Substitutions in a minibinder against a DUF262 domain-containing protein

The target was a DUF262 domain-containing protein, possibly a single domain of it. Its binding site combined exposed aliphatic side chains and tyrosines with a few charged residues, many of them near the end of the chain shown.

Target sequence: MKTNDTPILDLMKDISRGKIQLPDFQRGWVWDDNRIRGLIASITQNFPVGAAMFLEYGNENVRFKYRTIEGAPTTNAKPEYLILDGQQRLTSIYSSLCSPNAVETRTDRGGKIWRFYYIDITKAIDPAVDRVDAIVSVPETKQITSDFGRKIDLDVSTAENEYKNKTVSSKYYLG

Starting minibinder, 70 residues: SNKKERVNMYKDIFSVILKNIATKKGTPKEKKSKEKYVDKKIKEIVDSSKSEDELLKKLFDFKEALEKAN

Helix 1 of the starting binder lay against target Ile121, Ile125, Val168, Tyr172 and Tyr173, while helix 3 mainly covered the stretch from target Glu162 to Tyr172. Nothing was measured at the bench: all structures and changes in binding were computational predictions. Each mutant was made from the best design at that point, called the parent sequence, and every substitution was in the binder.

Mutant 1. F60M replaced a helix 3 phenylalanine that sat among target Ile121, Glu162, Tyr163, Lys166, Thr167 and Val168. The mutant was predicted to bind more weakly, and the starting design remained the parent sequence. No reliable placement on the target emerged, so the new contacts were unknown. A flexible methionine probably could not fill this site as the broad, flat ring had.

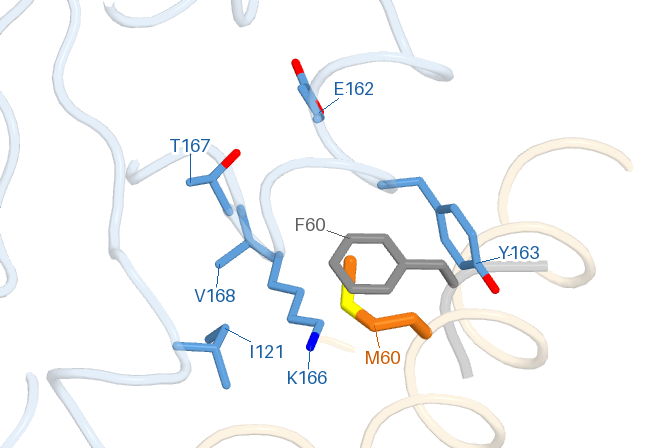
F60M, with the old side chain in gray, the new one in orange, and target Ile121, Glu162, Tyr163, Lys166, Thr167 and Val168 in blue. Each close-up shows one of several predicted models, with close polar atoms joined by dashes; the text goes by what most predictions agree on, which may be fewer bonds.

Mutant 2. E5R reversed the charge of a helix 1 residue that had no consistent contact with the target. Predicted binding tightened, and this became the parent sequence. Arg5 hydrogen-bonded to the backbone of target Ile125 and rested against Pro127. Arginine's reach and hydrogen-bond donors likely let it engage a backbone carbonyl, which glutamate could not do.

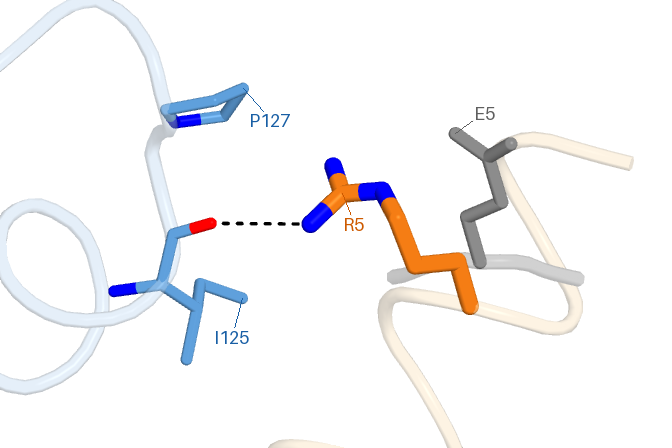
E5R beside target Ile125 and Pro127.

Mutant 3. V16K/E67K changed a helix 1 valine that touched target Tyr173 and a helix 3 glutamate that lay against target Tyr172 and hydrogen-bonded to it. The pair was predicted to bind more tightly and was carried forward. Each lysine stayed against its tyrosine, although Tyr172 lost the hydrogen bond and its contact with binder Lys63. Binder Asn20 gained contact with target Leu174, and binder Glu64 came near the like-charged target Glu162. These mixed changes did not explain the gain, and neither substitution could be credited alone.

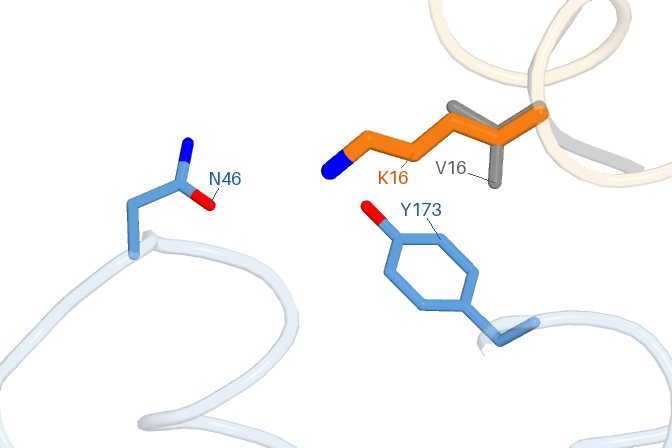
V16K with target Asn46 and Tyr173.

Mutant 4. R5K/K57I altered the arginine that reached target Ile125 and Pro127, along with a helix 3 lysine lying on target Tyr163. The mutant was predicted to bind much more weakly and was dropped. Ile57 still met Tyr163, but Lys5 made no lasting contact, and binder Phe60 lost touch with target Glu162. Positive charge alone seemed unable to preserve arginine's contacts, though K57I may have shared the blame.

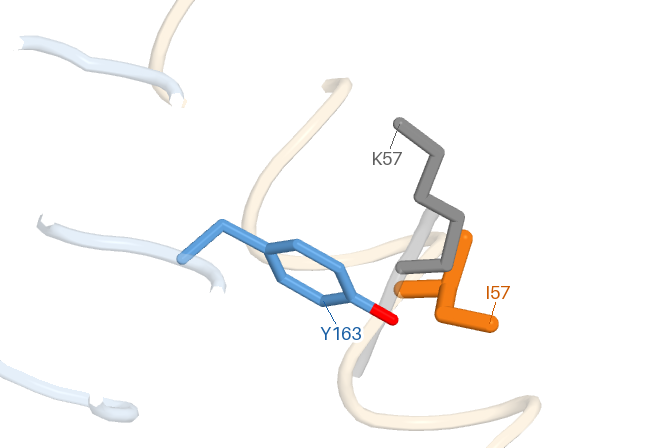
K57I next to target Tyr163.

Mutant 5. R6I exchanged a helix 1 arginine that leaned on target Ile125. Binding was predicted to weaken, so Arg6 stayed. Ile6 only grazed Ile125, and neighboring Arg5 lost its hydrogen bond to the target backbone. Despite being hydrophobic, the shorter, branched side chain probably lacked the necessary reach.

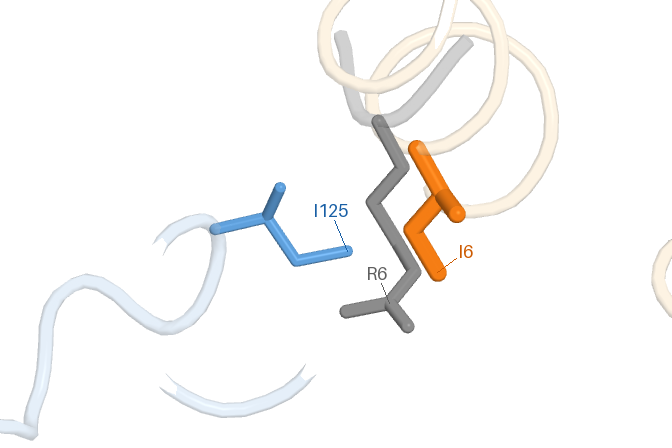
R6I and target Ile125.

Mutant 6. L56N/E64Y changed two helix 3 residues: Leu56 touched target Lys166, and Glu64 touched target Ala159 close to Glu162. This mutant was predicted to bind more weakly than the parent sequence and was set aside. Tyr64 hydrogen-bonded to Glu162 and the Ala159 backbone, and Asn56 still met Lys166. However, binder Asn20 lost target Gly175, and binder Phe60 lost Glu162. Those losses, or asparagine's poorer fit to a helix, may have outweighed the new bonds.

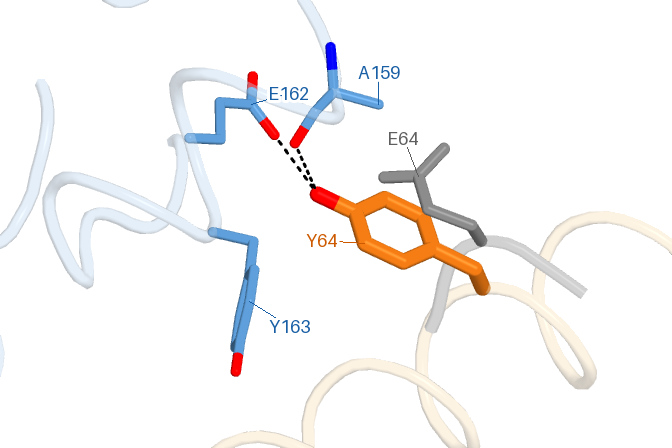
E64Y with target Ala159, Glu162 and Tyr163.

Mutant 7. I17K substituted the helix 1 isoleucine that had begun against target Val168 and Tyr172. The prediction was for far weaker binding, and Ile17 was retained. The complex could not be modelled with confidence. A likely cause was the cost of pushing a charged group into a largely hydrophobic contact.

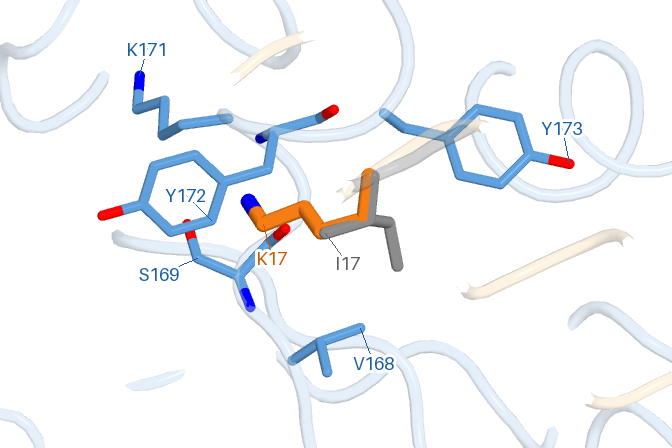
I17K laid onto the earlier design's pose, with target Val168, Ser169, Lys171, Tyr172 and Tyr173.

Mutant 8. Y10I/D53E replaced a helix 1 tyrosine that covered target Ile121 and Ile125, and a helix 3 aspartate that only brushed target Tyr163. Predicted to bind more tightly, it became the new parent sequence. Glu53 formed a hydrogen bond with Tyr163 and a salt bridge with target Lys166, while Ile10 kept the Ile125 contact. Binder Asn20 and Lys67 parted from target Leu174 and Tyr172, respectively. The new polar contacts plausibly helped, but an aliphatic residue at position 10 may also have fitted better.

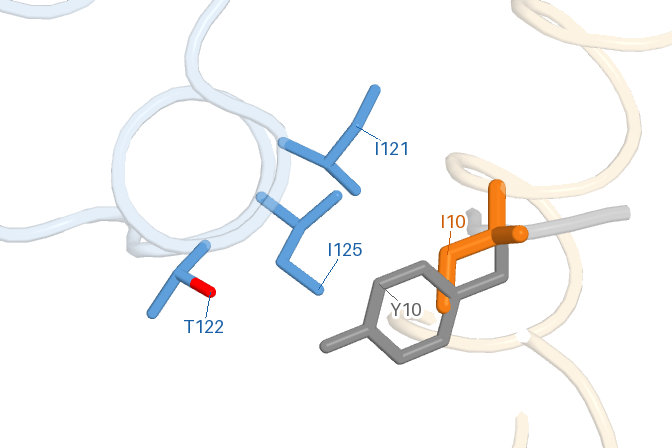
Y10I alongside target Ile121, Thr122 and Ile125.

Mutant 9. N20L/F60Y changed the helix 1 asparagine that hydrogen-bonded to the backbone of target Tyr172 and Tyr173, and added a hydroxyl to the ring seated by target Tyr163 and Val168. The mutant was predicted to bind far more weakly and was discarded. Leu20 contacted target Tyr172 through Gly175, but its side chain could not form hydrogen bonds. Tyr60 bonded to the backbone of target Thr167 and lost Glu162, while binder Lys16 lost a hydrogen bond it had by then made to Tyr173. An unsatisfied target backbone, a crowded hydroxyl, or both could have been responsible.

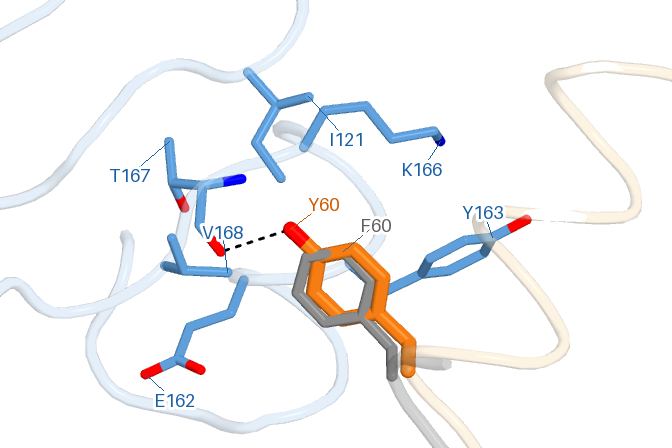
F60Y among target Ile121, Glu162, Tyr163, Lys166, Thr167 and Val168.

Mutant 10. K4E/P28E placed glutamates in helices 1 and 2, at positions with no persistent target contact. Predicted binding was essentially unchanged, and the parent sequence stood. Glu4 remained free and Glu28 just skimmed target Arg17, suggesting that both were too peripheral to matter much.

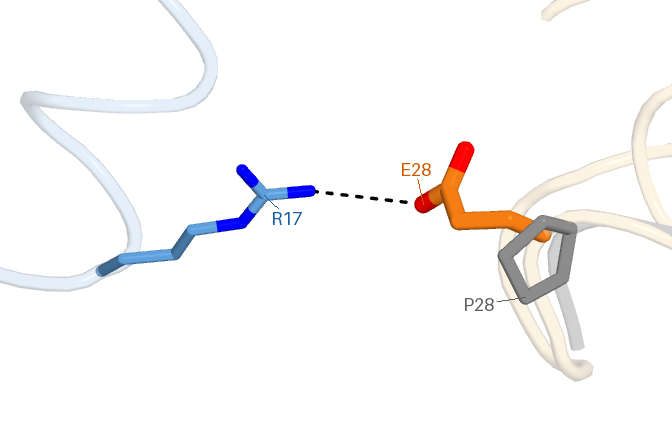
P28E near target Arg17.

Mutant 11. K16V/I17P replaced adjacent helix 1 residues: Lys16 hydrogen-bonded to target Tyr173, and Ile17 now sat against target Val168 and Tyr173. Much weaker binding was predicted, and neither substitution was kept. Both new residues lacked stable contacts, and the binder shifted. Its Leu56 reached target Ile121, but its Arg5, Ile13 and Phe60 lost target Pro127, Ile121 and Glu162, respectively. Proline probably distorted the helix, since valine at position 16 had touched the target in the starting design, though the effects were not separated.

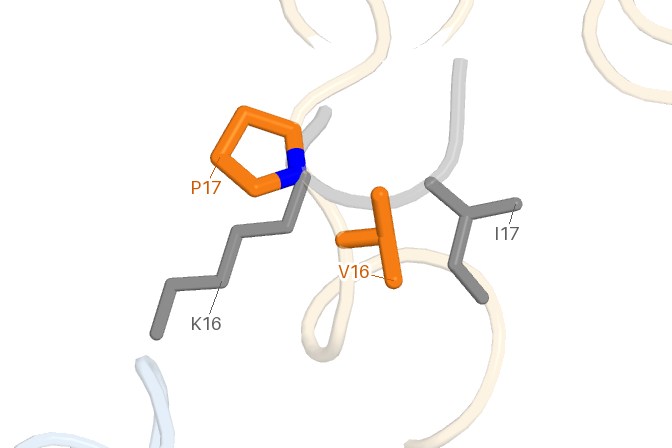
K16V/I17P, with the old binder laid onto the new pose and no target residue close enough to draw.

Mutant 12. M9F/I10L altered two helix 1 residues that both rested on target Ile125. The result was predicted to bind much more weakly, leaving the parent sequence in place. Phe9 spread across target Ala124, Ile125 and Arg131, and Leu10 stayed on Ile125, while binder Phe60 lost target Glu162. The contacts did not account for so large a drop, although the bulky ring might have changed how the binder sat.

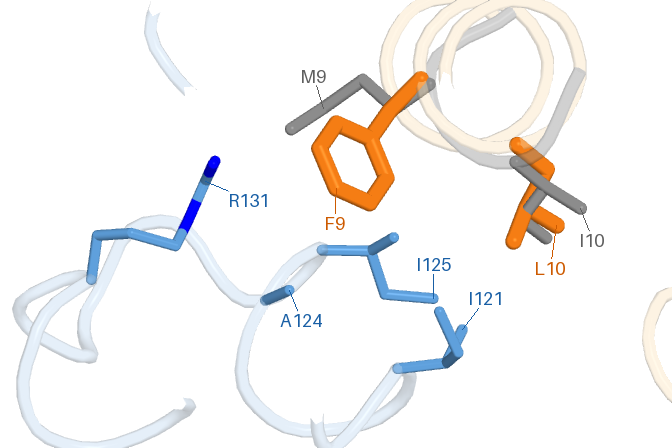
M9F/I10L with target Ile121, Ala124, Ile125 and Arg131.

Mutant 13. K24L/K43Q changed a loop lysine in marginal contact with target Tyr172 and a helix 2 lysine with no regular target partner. The mutant was predicted to bind about as tightly as the parent sequence and was not adopted. Leu24 settled against Tyr172, while Gln43 stayed uninvolved. The added hydrophobic contact may have been too exposed to contribute much.

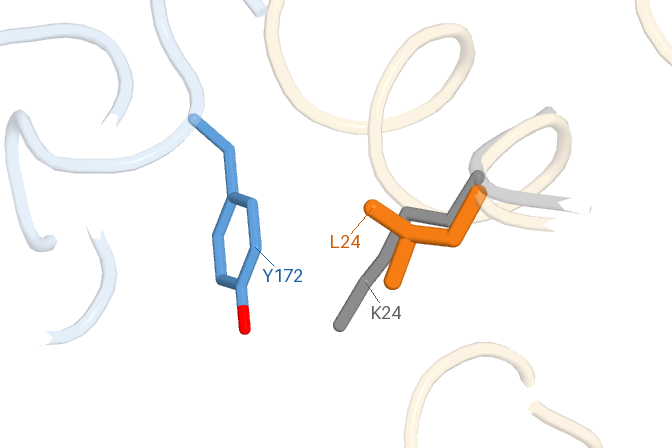
K24L beside target Tyr172.

Mutant 14. E53D/L56F shortened the acid that bridged target Tyr163 and Lys166 and enlarged the leucine lying on Lys166. Predicted binding hardly moved, so the parent sequence was kept. Asp53 preserved the hydrogen bond and salt bridge, showing that glutamate's length was not required in this setting. Phe56 touched target Ile121, Tyr163 and Lys166, and binder Lys67 bonded to target Tyr172. These gains may have been offset as binder Ile13 lost Ile121 and binder Lys16 lost its hydrogen bond to target Tyr173.

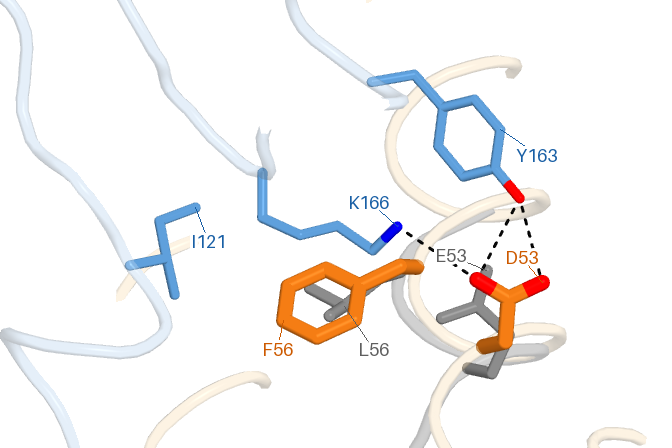
E53D/L56F with target Ile121, Tyr163 and Lys166.

Mutant 15. E64P replaced the helix 3 glutamate that touched target Ala159 near the like-charged Glu162. This mutant was predicted to bind far more weakly and was rejected. Pro64 held no steady contact, and distant binder residues were affected too: Arg5 lost target Pro127, and Phe14 lost target Val168. Proline lacks the backbone hydrogen that a helix uses for bonding, so distortion probably outweighed any relief of charge repulsion.

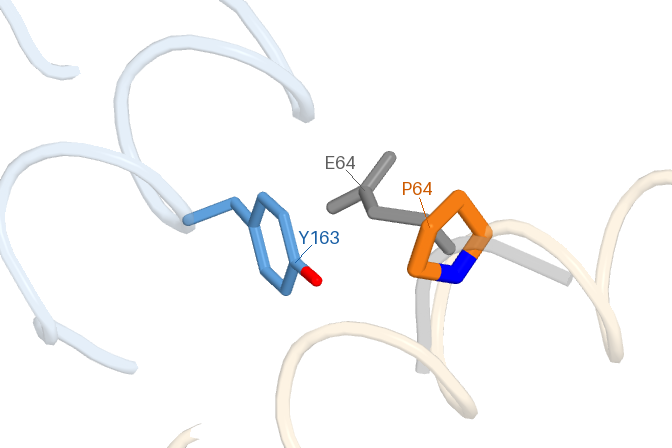
E64P with target Tyr163, the old binder laid onto the new pose.

Mutant 16. R6K/E64D kept both charges while shortening the side chains that touched target Ile125 and Ala159, respectively. The pair was predicted to bind more weakly and was not carried forward. Lys6 still met Ile125, but Asp64 scarcely reached Ala159. Reduced reach at either position, or aspartate's lower helix propensity, could have explained the decline.

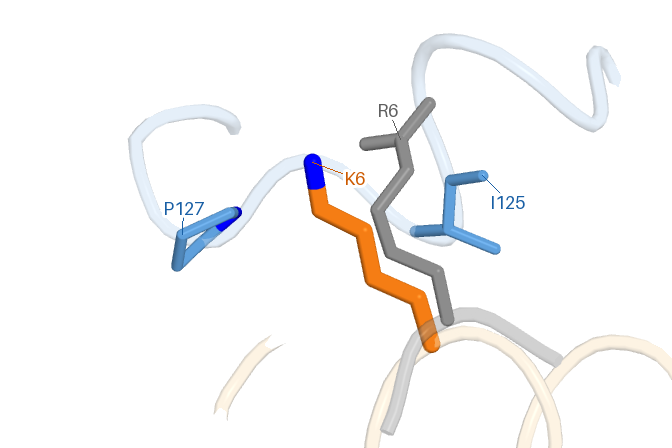
R6K near target Ile125 and Pro127.

Mutant 17. M9K/E64P replaced the methionine on target Ile125 and the glutamate on target Ala159. Binding was predicted to be much weaker, and the parent sequence was unchanged. Lys9 stayed on Ile125 and binder Lys16 gained a hydrogen bond to target Asn46, but Pro64 disengaged and binder Arg5 again lost target Pro127. E64P alone had produced a large predicted loss, so it was probably sufficient here, leaving the effect of M9K unresolved.

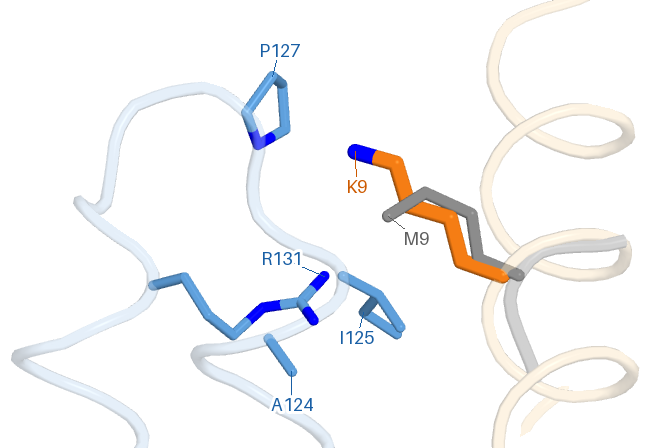
M9K with target Ala124, Ile125, Pro127 and Arg131.

The best design was mutant 8, which carried E5R/Y10I/V16K/D53E/E67K relative to the start. It was predicted to bind far more tightly than the starting design, and its interface was modelled with confidence.

Final sequence: SNKKRRVNMIKDIFSKILKNIATKKGTPKEKKSKEKYVDKKIKEIVDSSKSEEELLKKLFDFKEALKKAN

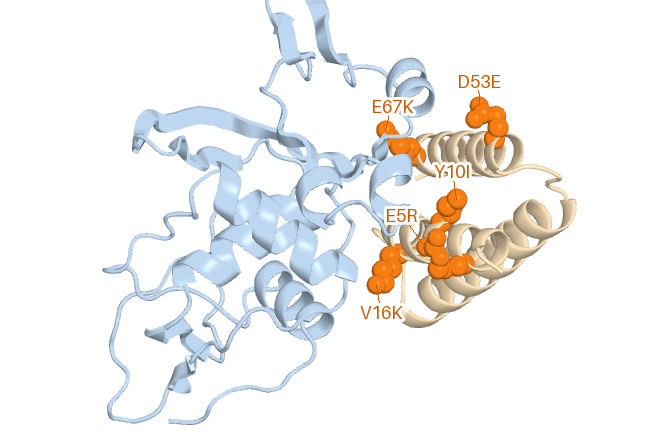
The whole final complex, with the target in pale blue, the binder in pale orange and the side chains that differ from the start as orange spheres.

On helix 1, the predictions favored a hydrophobic face with polar anchors toward its ends. Binder Met9, Ile10, Ile13, Phe14, Ile17 and Ile21 covered target Ile121, Ile125, Val168, Tyr172 and Tyr173. At one end, arginine at position 5 reached the backbone of target Ile125, supported by another arginine at position 6. At the other, Asn20 bonded to the backbone of the target's tyrosine loop, with Lys16 alongside.

On helix 3, they favored phenylalanine at position 60, in the site formed by target Glu162, Tyr163 and Lys166 through Val168. Every mutant seen to lose that ring's contact with Glu162 was predicted to bind more weakly, though this did not establish cause. Around the ring, the favored design had an acid at position 53 for target Tyr163 and Lys166, Leu56 and Lys57 against the same pair, Lys63 in a salt bridge with target Glu162, and Glu64 reaching target Ala159. The substitutions at positions 10 and 53, and at 16 and 67, were supported only as pairs.

The predictions argued against proline within either contacting helix, lysine at position 17, methionine at position 60 and isoleucine at position 6. Paired substitutions also cast doubt on shortening Arg5, removing the Asn20 amide or adding bulk at position 9. Extra contacts alone did not ensure tighter predicted binding, particularly when established ones were lost elsewhere.